A glutamate on a helix of the target, a bacterial DUF5329 domain-containing protein, stood out at the binding site: four consecutive CDR2 residues of the starting nanobody gathered around it. Further glutamates and several aliphatic side chains lay nearby.

Target sequence: MAPLFRAAFLWVLLTSPFPVAARHLAPVEEIEHLLVYIEQSGCAFIRNGREHSAAEARAHIEKKYSHVRDRVETAEEWIEYAAARSSLSGRPYRVLCNSAEMSSADWLRAELEKFRSE

Starting nanobody sequence: QVQLVESGGGLVQAGDSLRLSCAASGRDISIYTMAWFRQAPGKEREFVAAIYPILGETYYADSVRGRFTISKDNAKNTVNLRMNSLKSEDTAIYYCAARPPRGRRNLYDPNSYDYWGQGTQVTVSS

Folding the sequences together gives this model.
Amino acid sequence: MAPLFRAAFLWVLLTSPFPVAARHLAPVEEIEHLLVYIEQSGCAFIRNGREHSAAEARAHIEKKYSHVRDRVETAEEWIEYAAARSSLSGRPYRVLCNSAEMSSADWLRAELEKFRSE
Amino acid sequence: QVQLVESGGGLVQAGDSLRLSCAASGRDISIYTMAWFRQAPGKEREFVAAIYPILGETYYADSVRGRFTISKDNAKNTVNLRMNSLKSEDTAIYYCAARPPRGRRNLYDPNSYDYWGQGTQVTVSS
Repeated sequence: MAPLFRAAFLWVLLTSPFPVAARHLAPVEEIEHLLVYIEQSGCAFIRNGREHSAAEARAHIEKKYSHVRDRVETAEEWIEYAAARSSLSGRPYRVLCNSAEMSSADWLRAELEKFRSE
Repeated sequence: QVQLVESGGGLVQAGDSLRLSCAASGRDISIYTMAWFRQAPGKEREFVAAIYPILGETYYADSVRGRFTISKDNAKNTVNLRMNSLKSEDTAIYYCAARPPRGRRNLYDPNSYDYWGQGTQVTVSS
């Protein structure tokens, strides 16, 4: 009498490689990185045609973020809602680094991509 | 180049409170993520609490949430851990740790932190 060999199908449930707490940290860590990137840039920041220091720009963007925090779930949304343009005039924020000028939003999106690839 | 020195450890009874302090020197830690880790005998170093530098967001291990409070004082270049309702399970060497902002890393992983203090012993008796 041969014994019945039942093939045990191991159902491998693919779980997220990240714990839930680690997933909650990713947007905050990315936003913190971008805020430090602004602060430490040594660049000038142009808002509504006026030049501001890196520290003034970081403080301004931080204040805007406090008003929209409930609507920000990703670093991309943080850039769009807090760091991209004046809420009053709609004018894009600009950054000036070593005579090179670009939109602050594009400058931050480039750094976010670099941060994620590291 | 960042030097971290913990203080405020000691022997206490269960239910007591302690306040740990971490004094930083060498550099301004205003842009560093600061954390506390602990290591009980025979165990791996485990995450306790962290505070992000700009927005001041705080994170806690589940075992200490609601009992411990991390805070920082940029004027004194210090990070503190207020520990309430201490339990025997909190007995450990407590370490202050710092990491600068760079590369994506796990907040809970000790290997994500570049600078460490020598630790302060906390012993909670029943």

Residues are numbered sequentially along each chain, not by an antibody scheme. Each step mutated the best design so far, termed the template. All structures and binding effects were computed, and confirming them would take experiments.

## Step 1: R105V

With R105V in CDR3, predicted affinity increased relative to the starting design. The arginine had only grazed target E29, whereas the valine formed a backbone hydrogen bond to it, and binder R99 lost its salt bridge to the same glutamate. This exchange did not clearly explain the gain. The variant became the template.

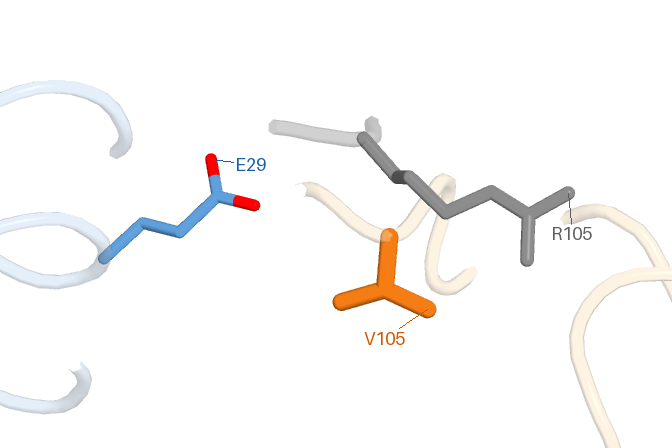
R105V beside target E29, with the old side chain gray, the new one orange and target residues blue. These views use one predicted model apiece and draw its polar contacts as dashes; some don't hold up in repeat predictions, and the text doesn't count them.

## Step 2: I54N

When I54N was introduced into CDR2, predicted binding declined sharply. The isoleucine had rested against target L35 and V36, with a backbone hydrogen bond to E32. The variant could not be placed reliably, perhaps because a polar amide suited this hydrophobic patch poorly, and it was dropped.

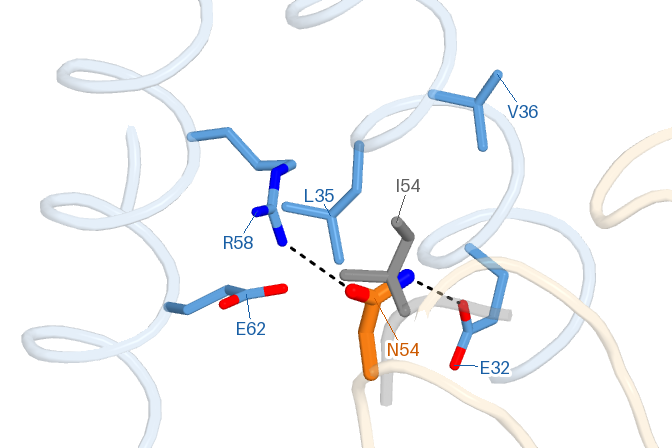
I54N with target E32, L35, V36, R58 and E62.

## Step 3: I54M/R104Y

Carrying I54M/R104Y, the binder was predicted to bind better than the template. Methionine kept the isoleucine's contacts and added packing against target E32 and R58. In CDR3, R104 had formed salt bridges with target E29 and E30 but sat near the like-charged R116. Tyrosine instead lay against target A26, E29, E30 and F115 and hydrogen-bonded to E30. Binder Y52 also gained a hydrogen bond to target E29. Broader packing and relief of repulsion may both have helped, but the mutations were not tested separately. Both were carried forward.

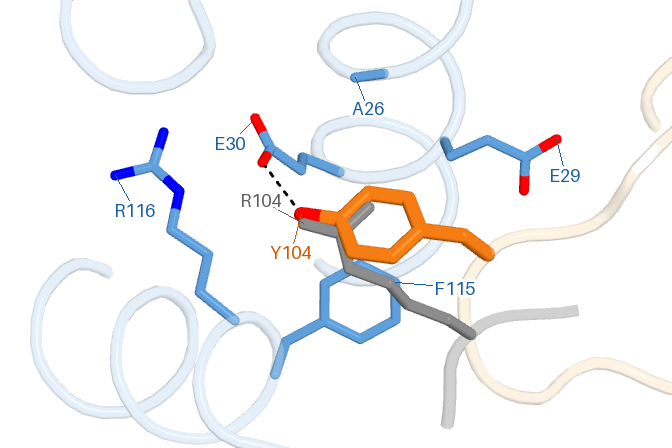
R104Y with target A26, E29, E30, F115 and R116.

## Step 4: L55T

L55T pushed predicted binding downward. This CDR2 leucine had leaned on target L35 and Y65. Threonine kept Y65 and added hydrogen bonds to target E32 and R69, but no longer reached L35. The new polar contacts apparently did not repay the lost hydrophobic burial, and leucine was retained.

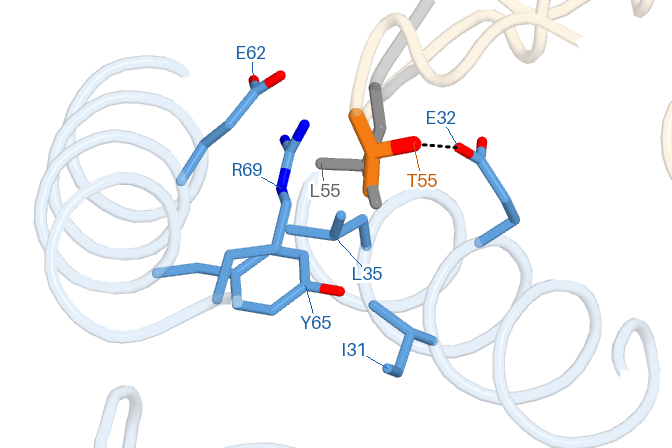
L55T with target E32, L35, Y65 and R69.

## Step 5: Y52W/Y104E

For Y52W/Y104E, computed affinity fell far below the template's, and no dependable complex emerged. Binder Y52 had spanned target L25, V28, E29 and E32, where tryptophan may have been too bulky. Glutamate at binder position 104 would have brought negative charge beside target E29 and E30. Either mutation could have been responsible, and neither was kept.

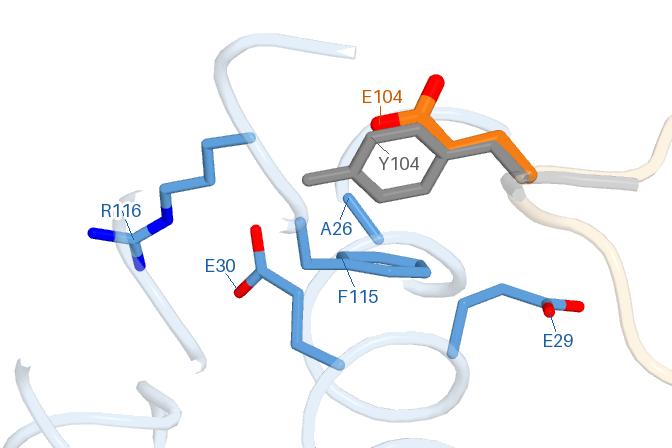
Y104E laid onto the earlier design's pose, with target E29, E30 and F115.

## Step 6: M54V

When M54V was introduced, modelled binding declined steeply, and the binder's placement became uncertain. Methionine had extended across target E32, L35, V36 and R58. Valine is nonpolar but smaller than methionine or isoleucine, suggesting that the position needed reach as well as hydrophobicity. Methionine stayed.

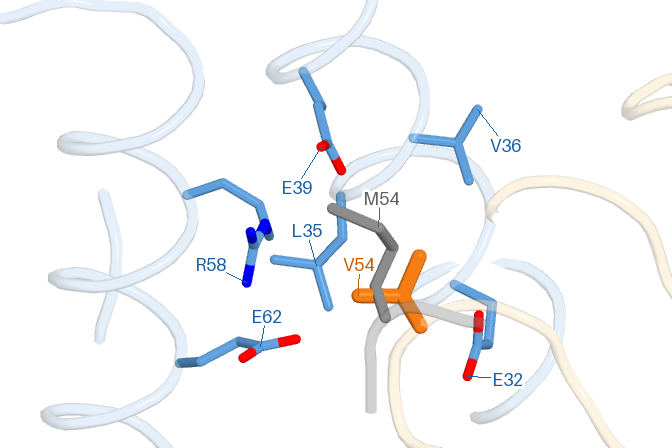
M54V with target E32, L35, V36 and R58.

## Step 7: G103R

Carrying G103R in CDR3, the binder was expected to bind much like the template. Glycine had scarcely met the target, whereas arginine lay against target F115 and R116 and hydrogen-bonded to the R116 backbone. The binder shifted, however, and its Y104 left target A26 and E29. Gains and losses seemingly cancelled, and the template was unchanged.

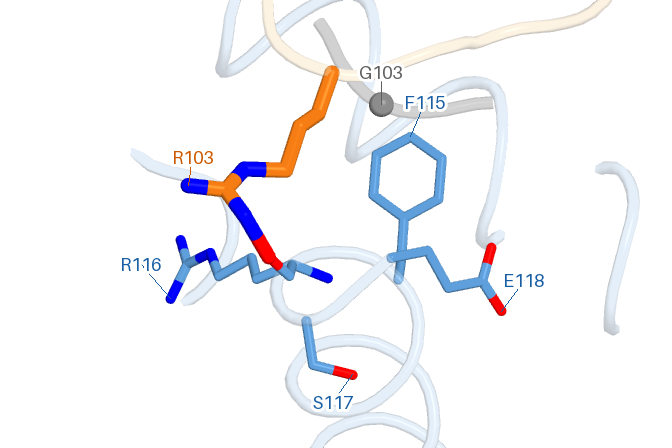
G103R with target F115 to E118, the old binder laid onto the new pose.

## Step 8: Y59M

Y59M drove predicted binding far downward. The CDR2 tyrosine had covered target L25, and with methionine no trustworthy binding mode was found. A flexible chain may have been a poor substitute for a flat ring against this leucine. The mutation was discarded.

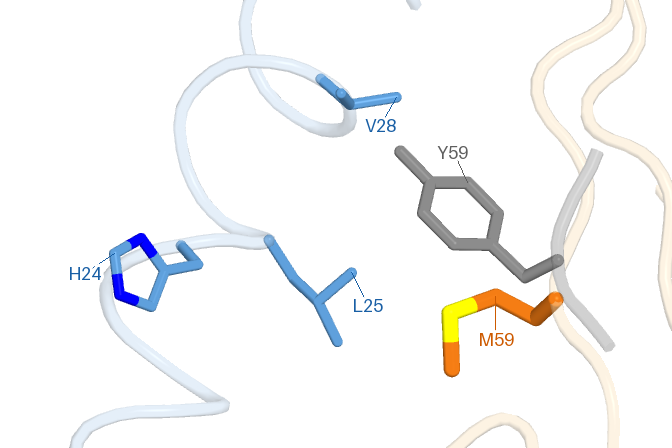
Y59M with target H24, L25 and V28.

## Step 9: V105R

With V105R, predicted affinity increased relative to the template. Valine had packed against target E29, while the restored arginine only brushed F18 and E29. Elsewhere, binder R99 regained its salt bridge to target E29, and binder Y108 settled against target A22 and L25. The reversal of step 1 suggested that the preference here depended on context, which now included binder M54 and Y104. Arginine was carried forward.

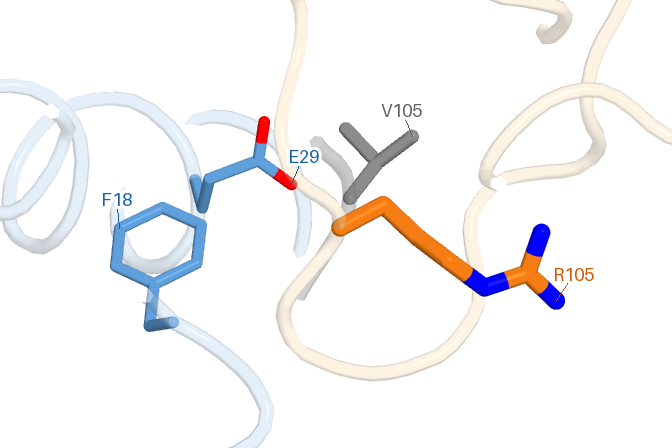
V105R with target F18 and E29.

## Step 10: Y104R/R105P

When Y104R/R105P was introduced, computed binding declined sharply. The tyrosine had contacted target F18, A26, E29, E30, F115 and R116. Arginine formed salt bridges with both glutamates but gave up F18, A26 and R116, while proline barely reached E29. Lost aromatic packing or a constrained loop could each account for the decline. The template was retained.

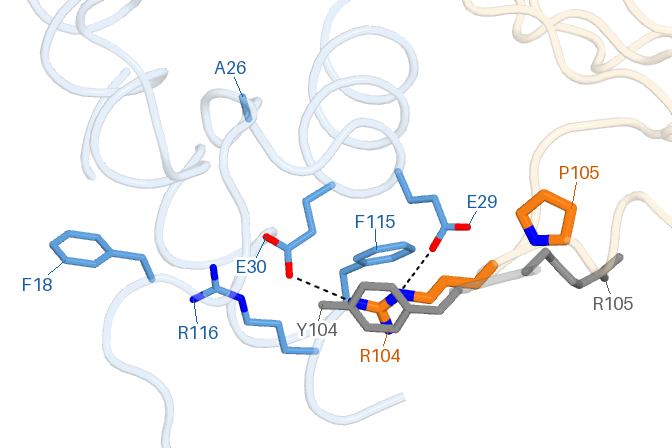
Y104R/R105P with target F18, A26, E29, E30, F115 and R116.

## Step 11: Y59V/L107W

Carrying Y59V/L107W, the binder was predicted to bind far worse than the template. Both original residues, in CDR2 and CDR3 respectively, had rested on target L25. Valine made no lasting contact, tryptophan only skimmed target E29, and the binder shifted. Uncovering L25 was a plausible cause, though neither mutation could be singled out. Both were dropped.

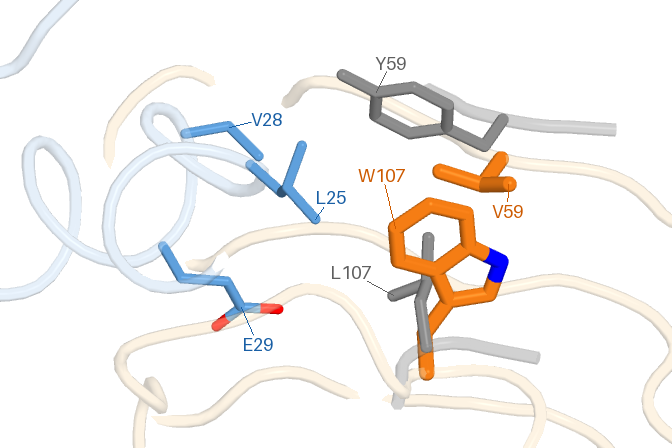
Y59V/L107W with target L25, V28 and E29.

## Step 12: R105D

R105D pushed modelled binding steeply downward. Unlike the loosely engaged arginine, aspartate met target H24 and L25 and hydrogen-bonded to the L25 backbone. Meanwhile, binder P101 lost target V36, and binder Y104 lost target A26 and E29. An added negative charge near this acidic surface may have rearranged CDR3 unfavorably. Arginine remained.

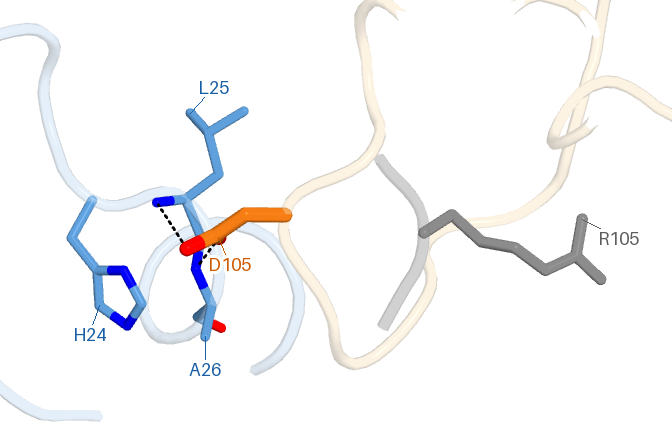
R105D with target H24, L25 and A26, the old binder laid onto the new pose.

## Step 13: R99Y

With R99Y in CDR3, computed affinity increased relative to the template. Tyrosine replaced the salt bridge to target E29 with a hydrogen bond and packing. Binder P101 and R105 gained backbone hydrogen bonds to target H33 and E29, respectively, and binder Y104 reached target P17 while leaving E29. The ring may have seated the loop better while still satisfying the carboxylate. This variant became the template.

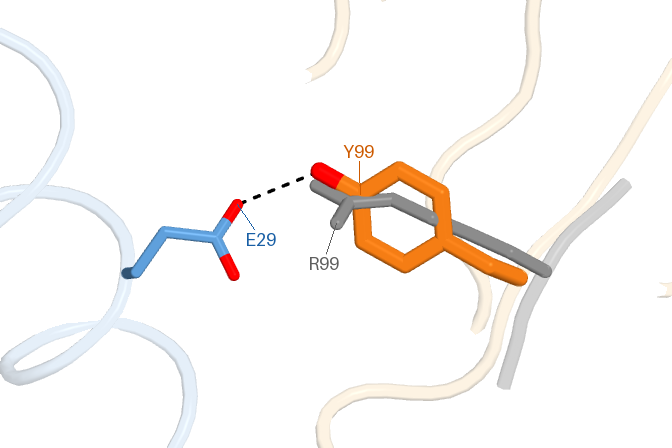
R99Y with target E29.

## Step 14: Y59N

When Y59N was introduced, predicted binding fell sharply. Asparagine hardly reached target L25, which the tyrosine had covered, and binder Y104 lost target P17 and F18. As with the methionine and valine variants, the result was consistent with a need for a broad ring here. Tyrosine was kept.

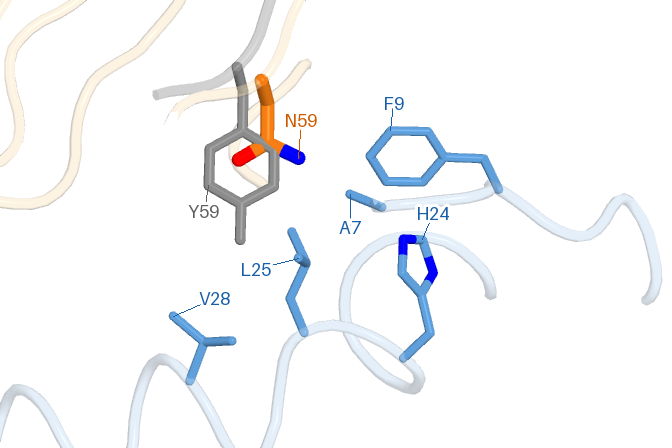
Y59N with target H24, L25 and V28.

## Step 15: Y104S

Carrying Y104S, the binder was expected to bind far worse than the template. Serine hydrogen-bonded to target E29 and still touched F115, but surrendered P17, F18, A26, E30 and R116. Binder Y52 and Y99 also lost their hydrogen bonds to target E29. A hydroxyl without the ring appeared insufficient, and the mutation was not adopted.

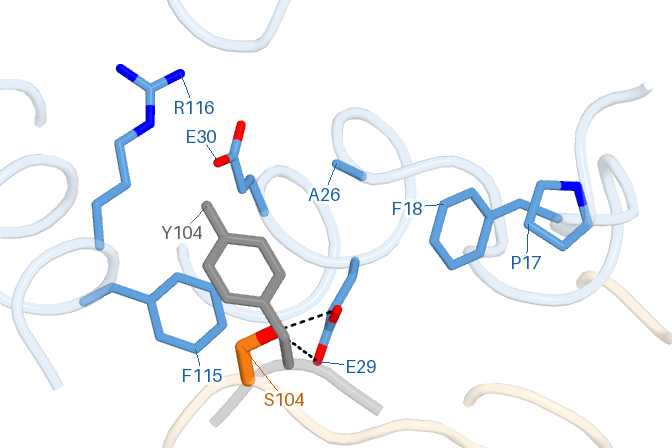
Y104S with target P17, F18, A26, E29, E30, F115 and R116.

## Final design and target preferences

The best design came from step 13. It differed from the start by I54M/R99Y/R104Y and was predicted to bind far better, with a confidently modelled interface.

Final sequence: QVQLVESGGGLVQAGDSLRLSCAASGRDISIYTMAWFRQAPGKEREFVAAIYPMLGETYYADSVRGRFTISKDNAKNTVNLRMNSLKSEDTAIYYCAAYPPRGYRNLYDPNSYDYWGQGTQVTVSS

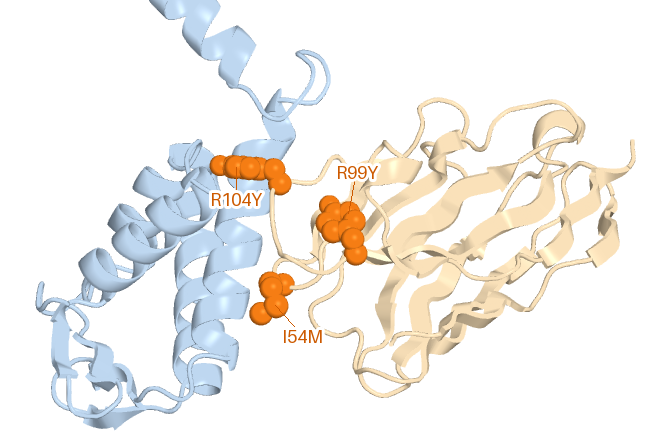
The final complex, with the target pale blue, the binder pale orange and side chains that differ from the start as orange spheres.

The predictions favored a binder that combined broad packing with neutral hydrogen-bond donors against this acidic helical surface. In CDR2, that meant sizable hydrophobic residues, M54 and L55, over target L35, with backbone hydrogen bonds to target E32. Binder Y59 covered target L25 alongside binder L107 and Y108. Tyrosines at binder positions 52 and 99 engaged target E29, and another at 104 bonded to target E30 while contacting F18 and F115. Position 105 accepted valine or arginine, depending on context.

The predictions disfavored short or polar side chains at binder positions 54 and 55, loss of the ring at 59 or 104, and an acidic residue at 105, and possibly at 104. Added hydrogen bonds or salt bridges did not rescue variants that gave up substantial hydrophobic packing.